# Substitutions in an antibody Fv against a PKD domain-containing protein

The target was a PKD domain-containing protein from Flavobacteriaceae.

Target sequence: MKKIATILILTAVFFASNSCSKSDDEAIVDCFGDSILTELKHSADGTNSKIINYSIQYSGSNTVTSVKWTFGDGTPAQTVNSATGAVAHTYAAGGTFEVKADVTVSKSGGSCTVSPKKSITVN

Starting Fv, numbered sequentially along each chain: VH: EVQLVQSGAEVKKPGESLKISCKGSGYTFTDDFVGWVRQMPGKGLEWMGIIEMEKSIARYSPSFQGQVTISADKSITTAYLQWSSLKASDTAMYYCARFLGISDDGGGHWGQGTLVTVSS VL: DIVMTQTPLSSPVTLGQPASISCRSSQSLVSSQGDNTLYWLQQRPGQPPRLLIYEASNRASGVPDRFSGSGAGTDFTLKISRVEAEDVGVYYCMQRTDLPLTFGGGTKVEIK

This is the structural model for those sequences.
Amino acid sequence: MKKIATILILTAVFFASNSCSKSDDEAIVDCFGDSILTELKHSADGTNSKIINYSIQYSGSNTVTSVKWTFGDGTPAQTVNSATGAVAHTYAAGGTFEVKADVTVSKSGGSCTVSPKKSITVN
Amino acid sequence: EVQLVQSGAEVKKPGESLKISCKGSGYTFTDDFVGWVRQMPGKGLEWMGIIEMEKSIARYSPSFQGQVTISADKSITTAYLQWSSLKASDTAMYYCARFLGISDDGGGHWGQGTLVTVSS
Amino acid sequence: DIVMTQTPLSSPVTLGQPASISCRSSQSLVSSQGDNTLYWLQQRPGQPPRLLIYEASNRASGVPDRFSGSGAGTDFTLKISRVEAEDVGVYYCMQRTDLPLTFGGGTKVEIK
Repeated sequence: MKKIATILILTAVFFASNSCSKSDDEAIVDCFGDSILTELKHSADGTNSKIINYSIQYSGSNTVTSVKWTFGDGTPAQTVNSATGAVAHTYAAGGTFEVKADVTVSKSGGSCTVSPKKSITVN
Repeated sequence: EVQLVQSGAEVKKPGESLKISCKGSGYTFTDDFVGWVRQMPGKGLEWMGIIEMEKSIARYSPSFQGQVTISADKSITTAYLQWSSLKASDTAMYYCARFLGISDDGGGHWGQGTLVTVSS
Repeated sequence: DIVMTQTPLSSPVTLGQPASISCRSSQSLVSSQGDNTLYWLQQRPGQPPRLLIYEASNRASGVPDRFSGSGAGTDFTLKISRVEAEDVGVYYCMQRTDLPLTFGGGTKVEIK
């Protein structure tokens, strides 16, 4: 059937990628720029050193839509659906914790998740 | 305190290779970015590129793409800038910098600079 | 690329008098969070650059209050209210809104 063969040819060409490509449109979704423009910020509370205030500073022109926090103390991750992801976290004890923010940045044609990490000392 | 310490001055001939270093201390570099800046004699600052230390992923300014290699060894918190074949026009001061994140740690940090002189 | 244009190229100033340095960008430097992502650096003779002003108007730690930054969008100004001998050097604006990061051409402040 000539119409079916034409559809298959177009489908094969559409799904065919260059030998250097691992996925479709990888060059369109470039997350490296957003990772450089994104910083994990923290400050201890002025009165209780076990409370750490976290936020995201983003200097680019794309939109931060959510931030998922992993606080490094075994407590459940917390998602904040805001541009700064601002959240206060209370640690049970002092120590050094690896804190990660999974920051979702919405851009034309898709999104990026960039994941800054920081080693935080809680007194 | 946070410090960026660069390797010493270099005097080279055209065609020679060179690798200069930037060692960080006073914080963890494994989840941070180190940039390289060129300053030609009597000229301004030029952004060359930046590397994410943890993943060793580098991005270059267009005018430096293919001209240099930026790399990292996170196990010793060190970033590198490398030429395979130096030109006389590579004579410049080279700085490494960590100048993001002002409110948390008091601002950007710059290495002391590495003077590279390329002459016959 | 965001082009950063500084004026003047050179600012000879009498000790104790003000200096004013302008920086203009080819595109808005306002981030999606509403911040002006414009930075001022000072480079004293023989030294690496250091941060003076972040996000257009905030002095970095240890920077004297005679330094002030102002402006928004595409037009920014660094002012030194009374120039001291230690203020001699070259001043650069820098943007962190888009890659590649770019600098202004520099303004040399010197005592006449």

Every structure and every verdict on binding here came from computation rather than from experiment.

## Step 1: VL S32→R

We begin in CDR-L1, where VL S32→R came out behind the starting design in the prediction. The serine had made a backbone-to-backbone hydrogen bond with target G60. Arginine bonded to the backbones of target S61 and N62 but gave up G60, and the pose shifted, costing VH its hydrogen bonds to target E39 and K41. A long side chain probably fitted poorly against this loop. The starting design remained the incumbent, our best so far.

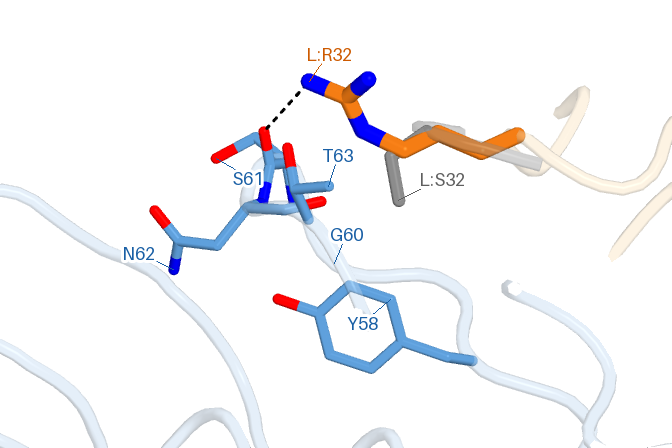
VL S32→R, with the old side chain in gray, the new one in orange, and target residues including G60, S61 and N62 in blue. These views use one predicted model apiece and draw its polar contacts as dashes; the text counts only contacts that most of the models share.

## Step 2: VL R96→S

VL R96→S, in CDR-L3, gave a far poorer predicted binder. The arginine had formed a salt bridge with target E39 and hydrogen bonds with target I36 and S59. With serine, no reliable pose emerged. Presumably so small a residue could not supply the support this version of the Fv needed, and arginine stayed.

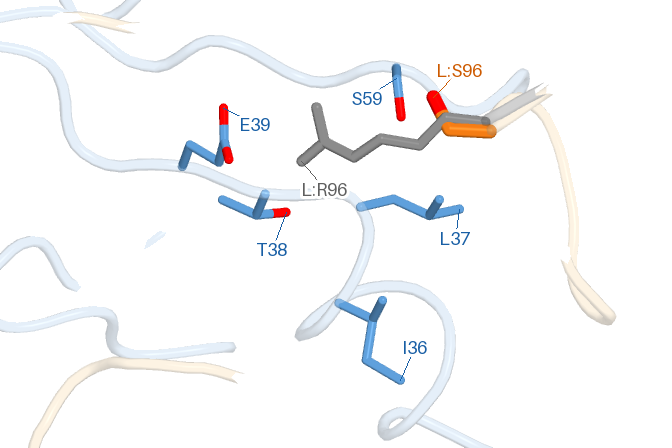
VL R96→S, laid onto the incumbent's pose, beside target I36, E39 and S59.

## Step 3: VH L100→Y

In CDR-H3, the predicted effect of VH L100→Y was about neutral. Leucine had only grazed target I36 and E39. Tyrosine lay against target E39 and P116 and hydrogen-bonded to the backbone of L40. Notice that the added contacts brought no clear gain, so the incumbent stood.

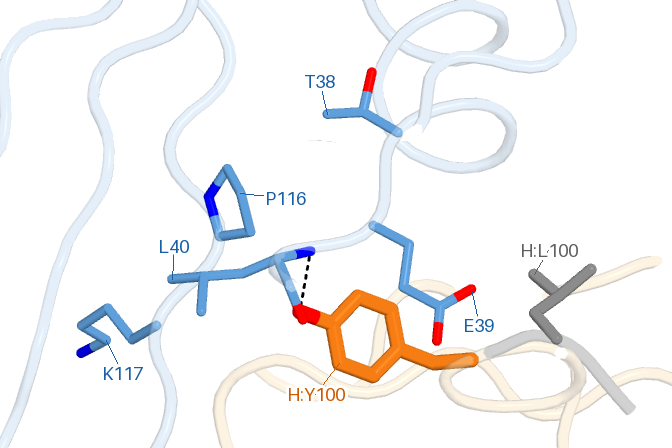
VH L100→Y, with the old binder laid onto the new pose, near target E39, L40 and P116.

## Step 4: VH I57→T and VL S31→R

Together, VH I57→T and VL S31→R were computed to be strongly unfavorable. The CDR-H2 isoleucine had rested on target F32, and the CDR-L1 serine on target S59. The variant could not be placed with confidence and was dropped. Lost hydrophobic packing, crowding by arginine, or both might have been responsible.

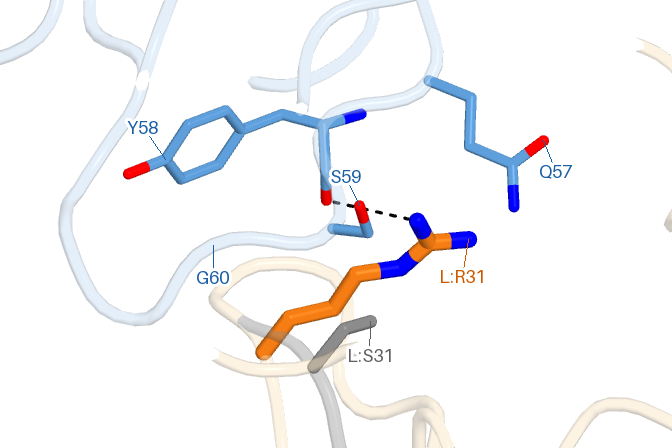
VL S31→R beside target Q57, Y58, S59 and G60.

## Step 5: VH I102→E

Back in CDR-H3, VH I102→E came out behind in the prediction. Isoleucine had held no steady contact, whereas glutamate leaned on target K118. An acid beside a lysine sounds attractive, but no salt bridge appeared. The pose moved and VH S103 lost its hydrogen bond to target K41, which may explain the cost. The starting design was still the incumbent.

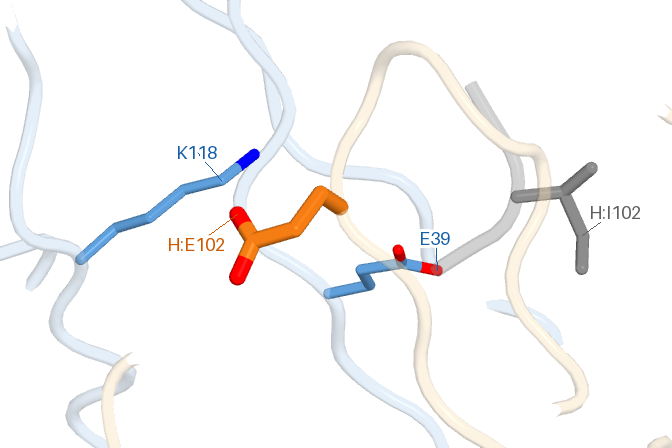
VH I102→E, with the old binder laid onto the new pose, near target E39 and K118.

## Step 6: VL S32→G

VL S32→G made a better predicted binder. Glycine gave up serine's contacts with target S61 and N62 but kept the backbone bond to G60. Meanwhile VH I102 settled against target L37 and T38 and took over from VH G101 in bonding to target E39. Set beside step 1, this suggested that backbone fit mattered more here than side-chain contacts. The variant became the incumbent.

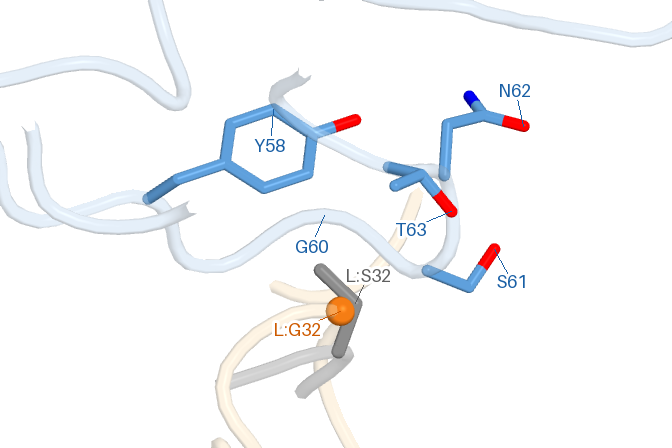
VL S32→G beside target G60, S61 and N62.

## Step 7: VL Q33→N

Next door, the predicted effect of VL Q33→N was sharply negative. Glutamine had hydrogen-bonded to the backbones of target I56, Y58 and A83 while lying against Q57 and Y58. Asparagine offered the same amide on a side chain one carbon shorter, yet yielded no trustworthy pose. Reach was the likely problem, and glutamine was retained.

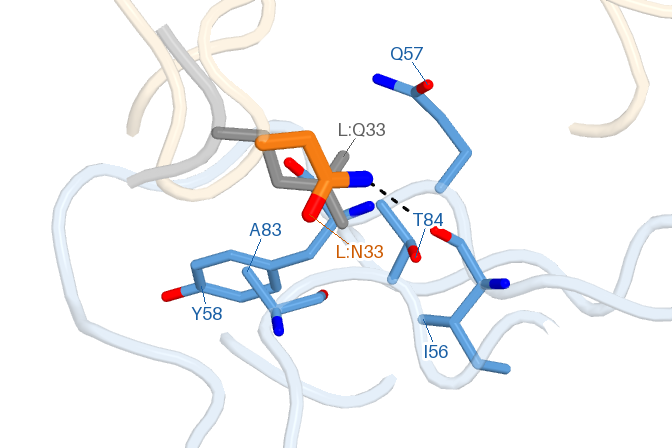
VL Q33→N among target I56, Q57, Y58 and A83.

## Step 8: VH E52→L and VL T97→L

Pairing VH E52→L in CDR-H2 with VL T97→L in CDR-L3 was computed to be unfavorable. VH position 52 went from brushing target F32 and S35 to brushing F32 alone, while VL position 97 extended its packing from target S61 to G60 as well. Salt bridges formed to target K117 and K118, but VH I102 lost its packing along target L37 to E39. Neither substitution could be blamed alone, and neither was kept.

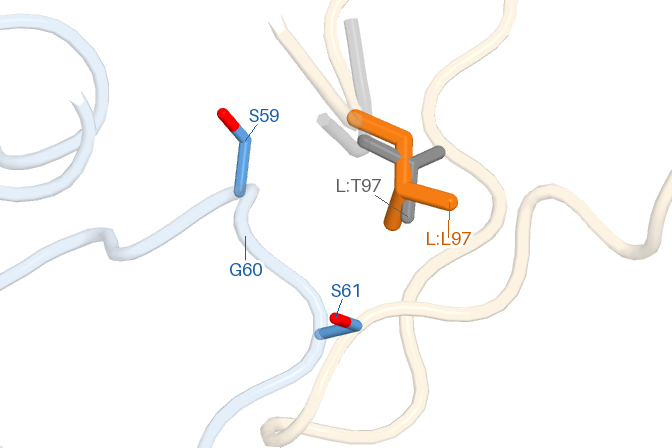
VL T97→L beside target S59, G60 and S61.

## Step 9: VL T97→S

VL T97→S produced a poorer predicted binder. Threonine had sat against target S61, whereas serine only skimmed that region. Although new contacts appeared elsewhere, VH I102 lost its hold on target L37 to E39. Threonine's methyl group may have helped seat the loop, and the incumbent kept it.

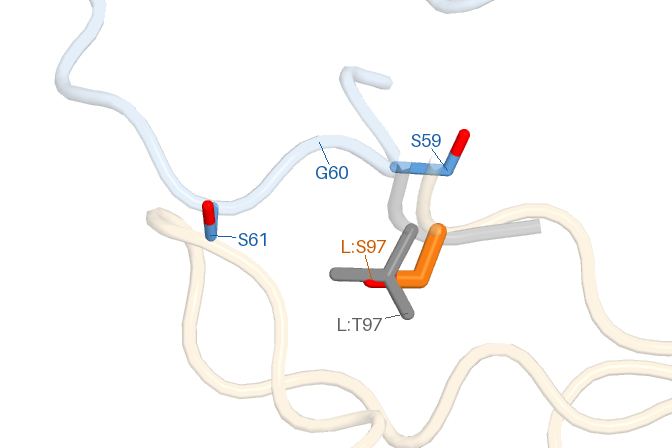
VL T97→S near target S59, G60 and S61.

## Step 10: VH D31→G and VL D35→I

With VH D31→G and VL D35→I, the design came out far behind in the prediction. The CDR-H1 aspartate had only lightly touched target P116 and K117, and the CDR-L1 aspartate target Q57. Their replacements were similarly peripheral, so the contacts did not explain so large a drop. Both aspartates stayed.

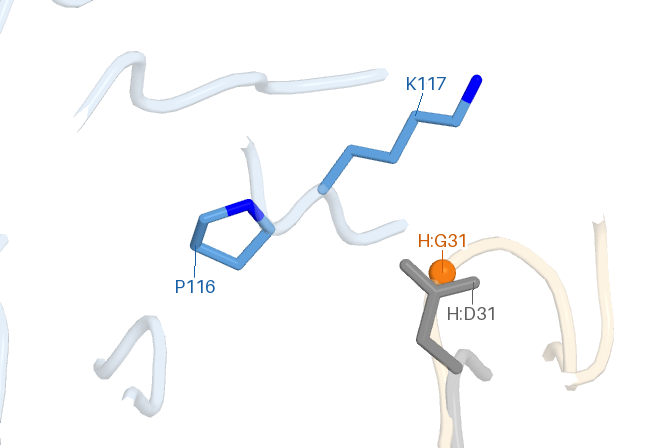
VH D31→G near target P116 and K117.

## Step 11: VH A58→T and VH F99→R

With VH A58→T and VH F99→R, the design came out ahead in the prediction. Neither original residue had held a steady contact. The CDR-H2 threonine just reached target F32, and the CDR-H3 arginine formed a salt bridge with target E39, despite the like charge of target K118 nearby.

The pose shifted. VH I102 lost its contacts, but VH F33 and E52 closed on target F32, and VH E54 paired with target K117. Charge pairing and better coverage of the phenylalanine may both have helped, though we cannot divide the credit. Both substitutions entered the incumbent.

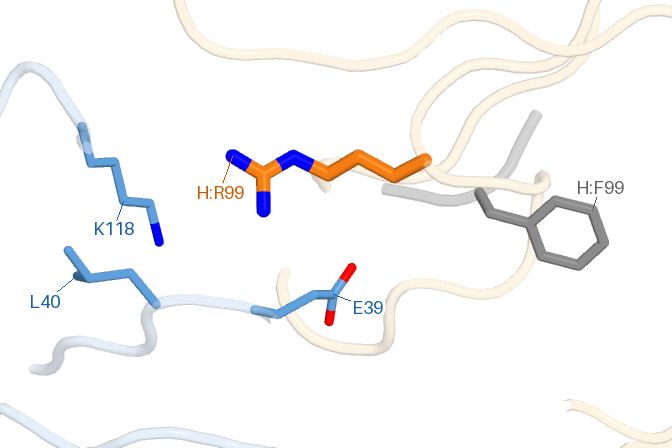
VH F99→R near target E39, L40 and K118.

## Step 12: VL T97→L

On its own, VL T97→L finished about level in the prediction and was not adopted. Leucine pressed against target G60 and S61, which threonine now only grazed, but the bridge from VH E54 to target K117 disappeared. This hinted that VH E52→L had been the liability in step 8, although the background had since changed.

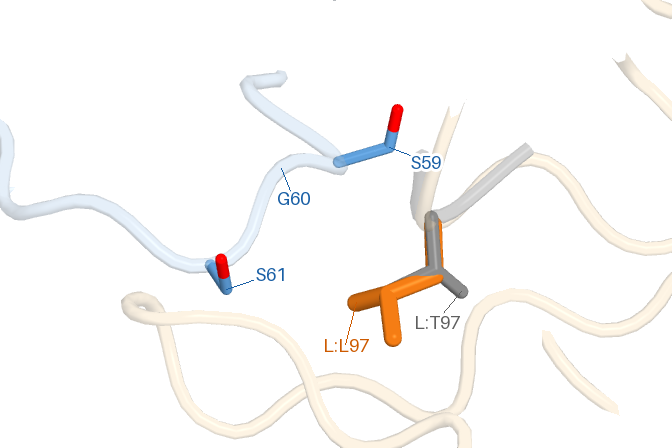
VL T97→L alongside target S59, G60 and S61.

## Step 13: VH R59→E

A charge reversal in CDR-H2, VH R59→E, had a negative predicted effect. Arginine had lain across target F32 and I36, whereas glutamate reached only I36. The shorter side chain probably covered the helix less well. Its charge may also have suited target D30 poorly, since arginine had paired with that residue in the starting design. The incumbent held.

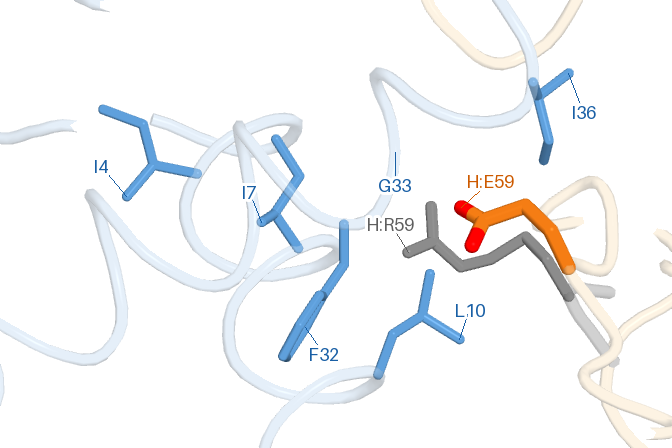
VH R59→E near target F32, G33 and I36.

## Step 14: VH M53→P

VH M53→P, also in CDR-H2, was computed to be favorable. Neither residue touched the target steadily, so any benefit was presumably indirect, perhaps from proline stiffening the loop. Elsewhere, VH D31 gained a salt bridge with target K117 while approaching the like-charged target E98. Proline was carried forward.

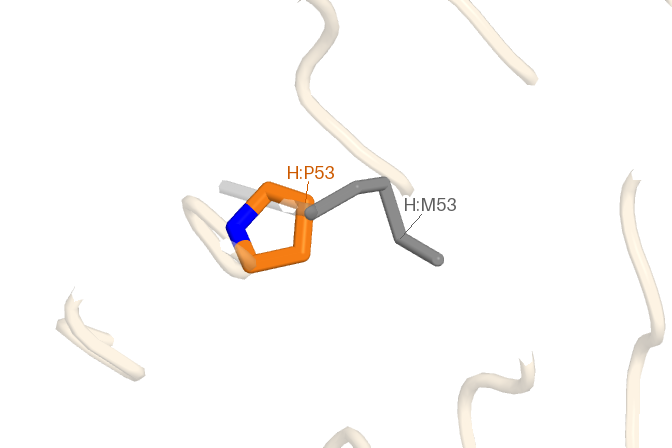
VH M53→P, with no target residue close enough to be drawn.

## Step 15: VH I50→L and VL R96→N

Combining VH I50→L with VL R96→N gave a comparable predicted binder. The CDR-H2 leucine kept isoleucine's contact with target I36 and added F32. Asparagine lost arginine's links to target I36, L37 and E39, but packed against and hydrogen-bonded to S59.

Why was this so unlike step 2? VH R99, which here rested on target E39, may have made the VL salt bridge dispensable, or the new side chains may have compensated. The incumbent was unchanged.

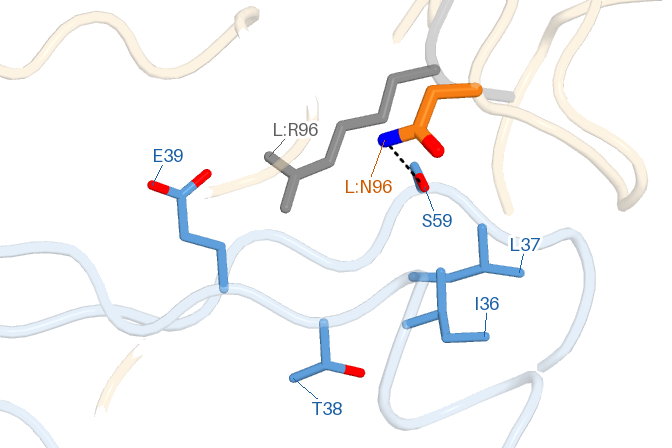
VL R96→N beside target I36, L37, E39 and S59.

## Step 16: VL R96→W and VL T97→Y

The aromatic pair VL R96→W and VL T97→Y was computed to be roughly neutral. Tryptophan lost the bonds to target E39 and I36 but preserved the packing on L37 and S59 and the backbone bond to S59. Tyrosine firmed up threonine's faint contact by lying on target G60 and S61, and VL Y39 gained a hydrogen bond to target Q57. Gains apparently balanced losses, and the incumbent remained.

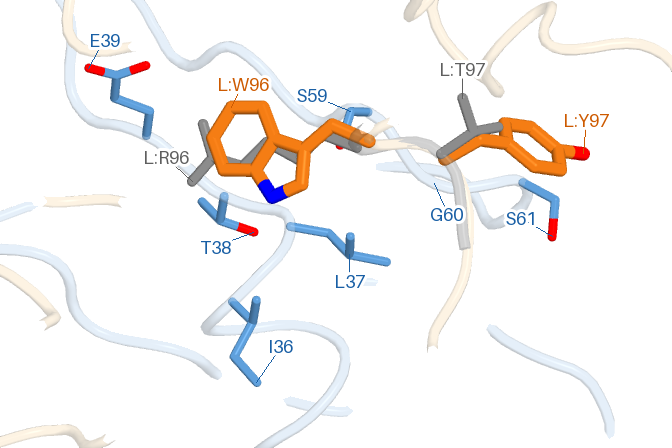
VL R96→W and VL T97→Y near target L37, E39, S59, G60 and S61.

## The design with VL S32→G and VH M53→P, A58→T and F99→R

The best design overall came from step 14. It was a far better predicted binder than the start, with a confidently modelled interface.

Final Fv: VH: EVQLVQSGAEVKKPGESLKISCKGSGYTFTDDFVGWVRQMPGKGLEWMGIIEPEKSITRYSPSFQGQVTISADKSITTAYLQWSSLKASDTAMYYCARRLGISDDGGGHWGQGTLVTVSS VL: DIVMTQTPLSSPVTLGQPASISCRSSQSLVSGQGDNTLYWLQQRPGQPPRLLIYEASNRASGVPDRFSGSGAGTDFTLKISRVEAEDVGVYYCMQRTDLPLTFGGGTKVEIK

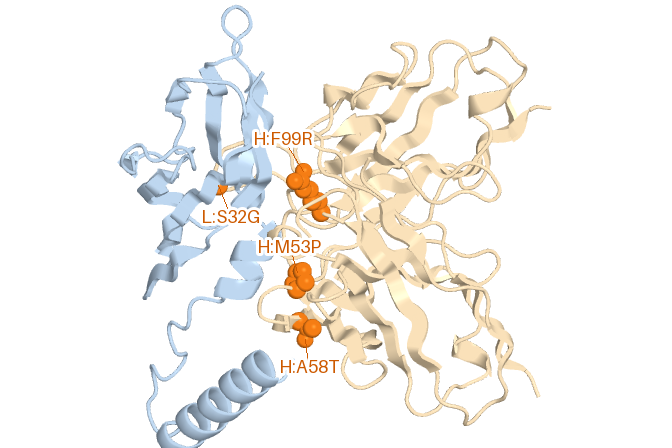
The whole final complex, with the target in pale blue, the binder in pale orange and the side chains that differ from the start as orange spheres.

So what did this target want? Along target I56 to G60, the predictions favored close backbone hydrogen bonding, with glycine at VL 32 and the full reach of glutamine at VL 33. Around target F32 and I36, they favored broad nonpolar cover, supplied by VH F33, I50 and I57, the long side chain of VH R59, and VL L99.

Charges were mostly complementary in the final model. VH D31, E54, D104 and D105 met the target lysines K41, K117 and K118, while VH R59 and VL R96 paired with target D30 and E39, respectively. In paired substitutions with VH R99 present, VL 96 also tolerated asparagine or tryptophan, both of which kept hold of target S59. The predictions further favored proline at VH 53 and the combination of VH T58 and R99, although that arginine's bridge to target E39 was not evident in the final model.

They argued against arginine at VL 32, asparagine at VL 33, serine at VL 96 or 97, and glutamate at VH 59 or 102. The pairs in steps 4, 8 and 10 were disfavored too, and extra contacts alone were no assurance of better predicted binding.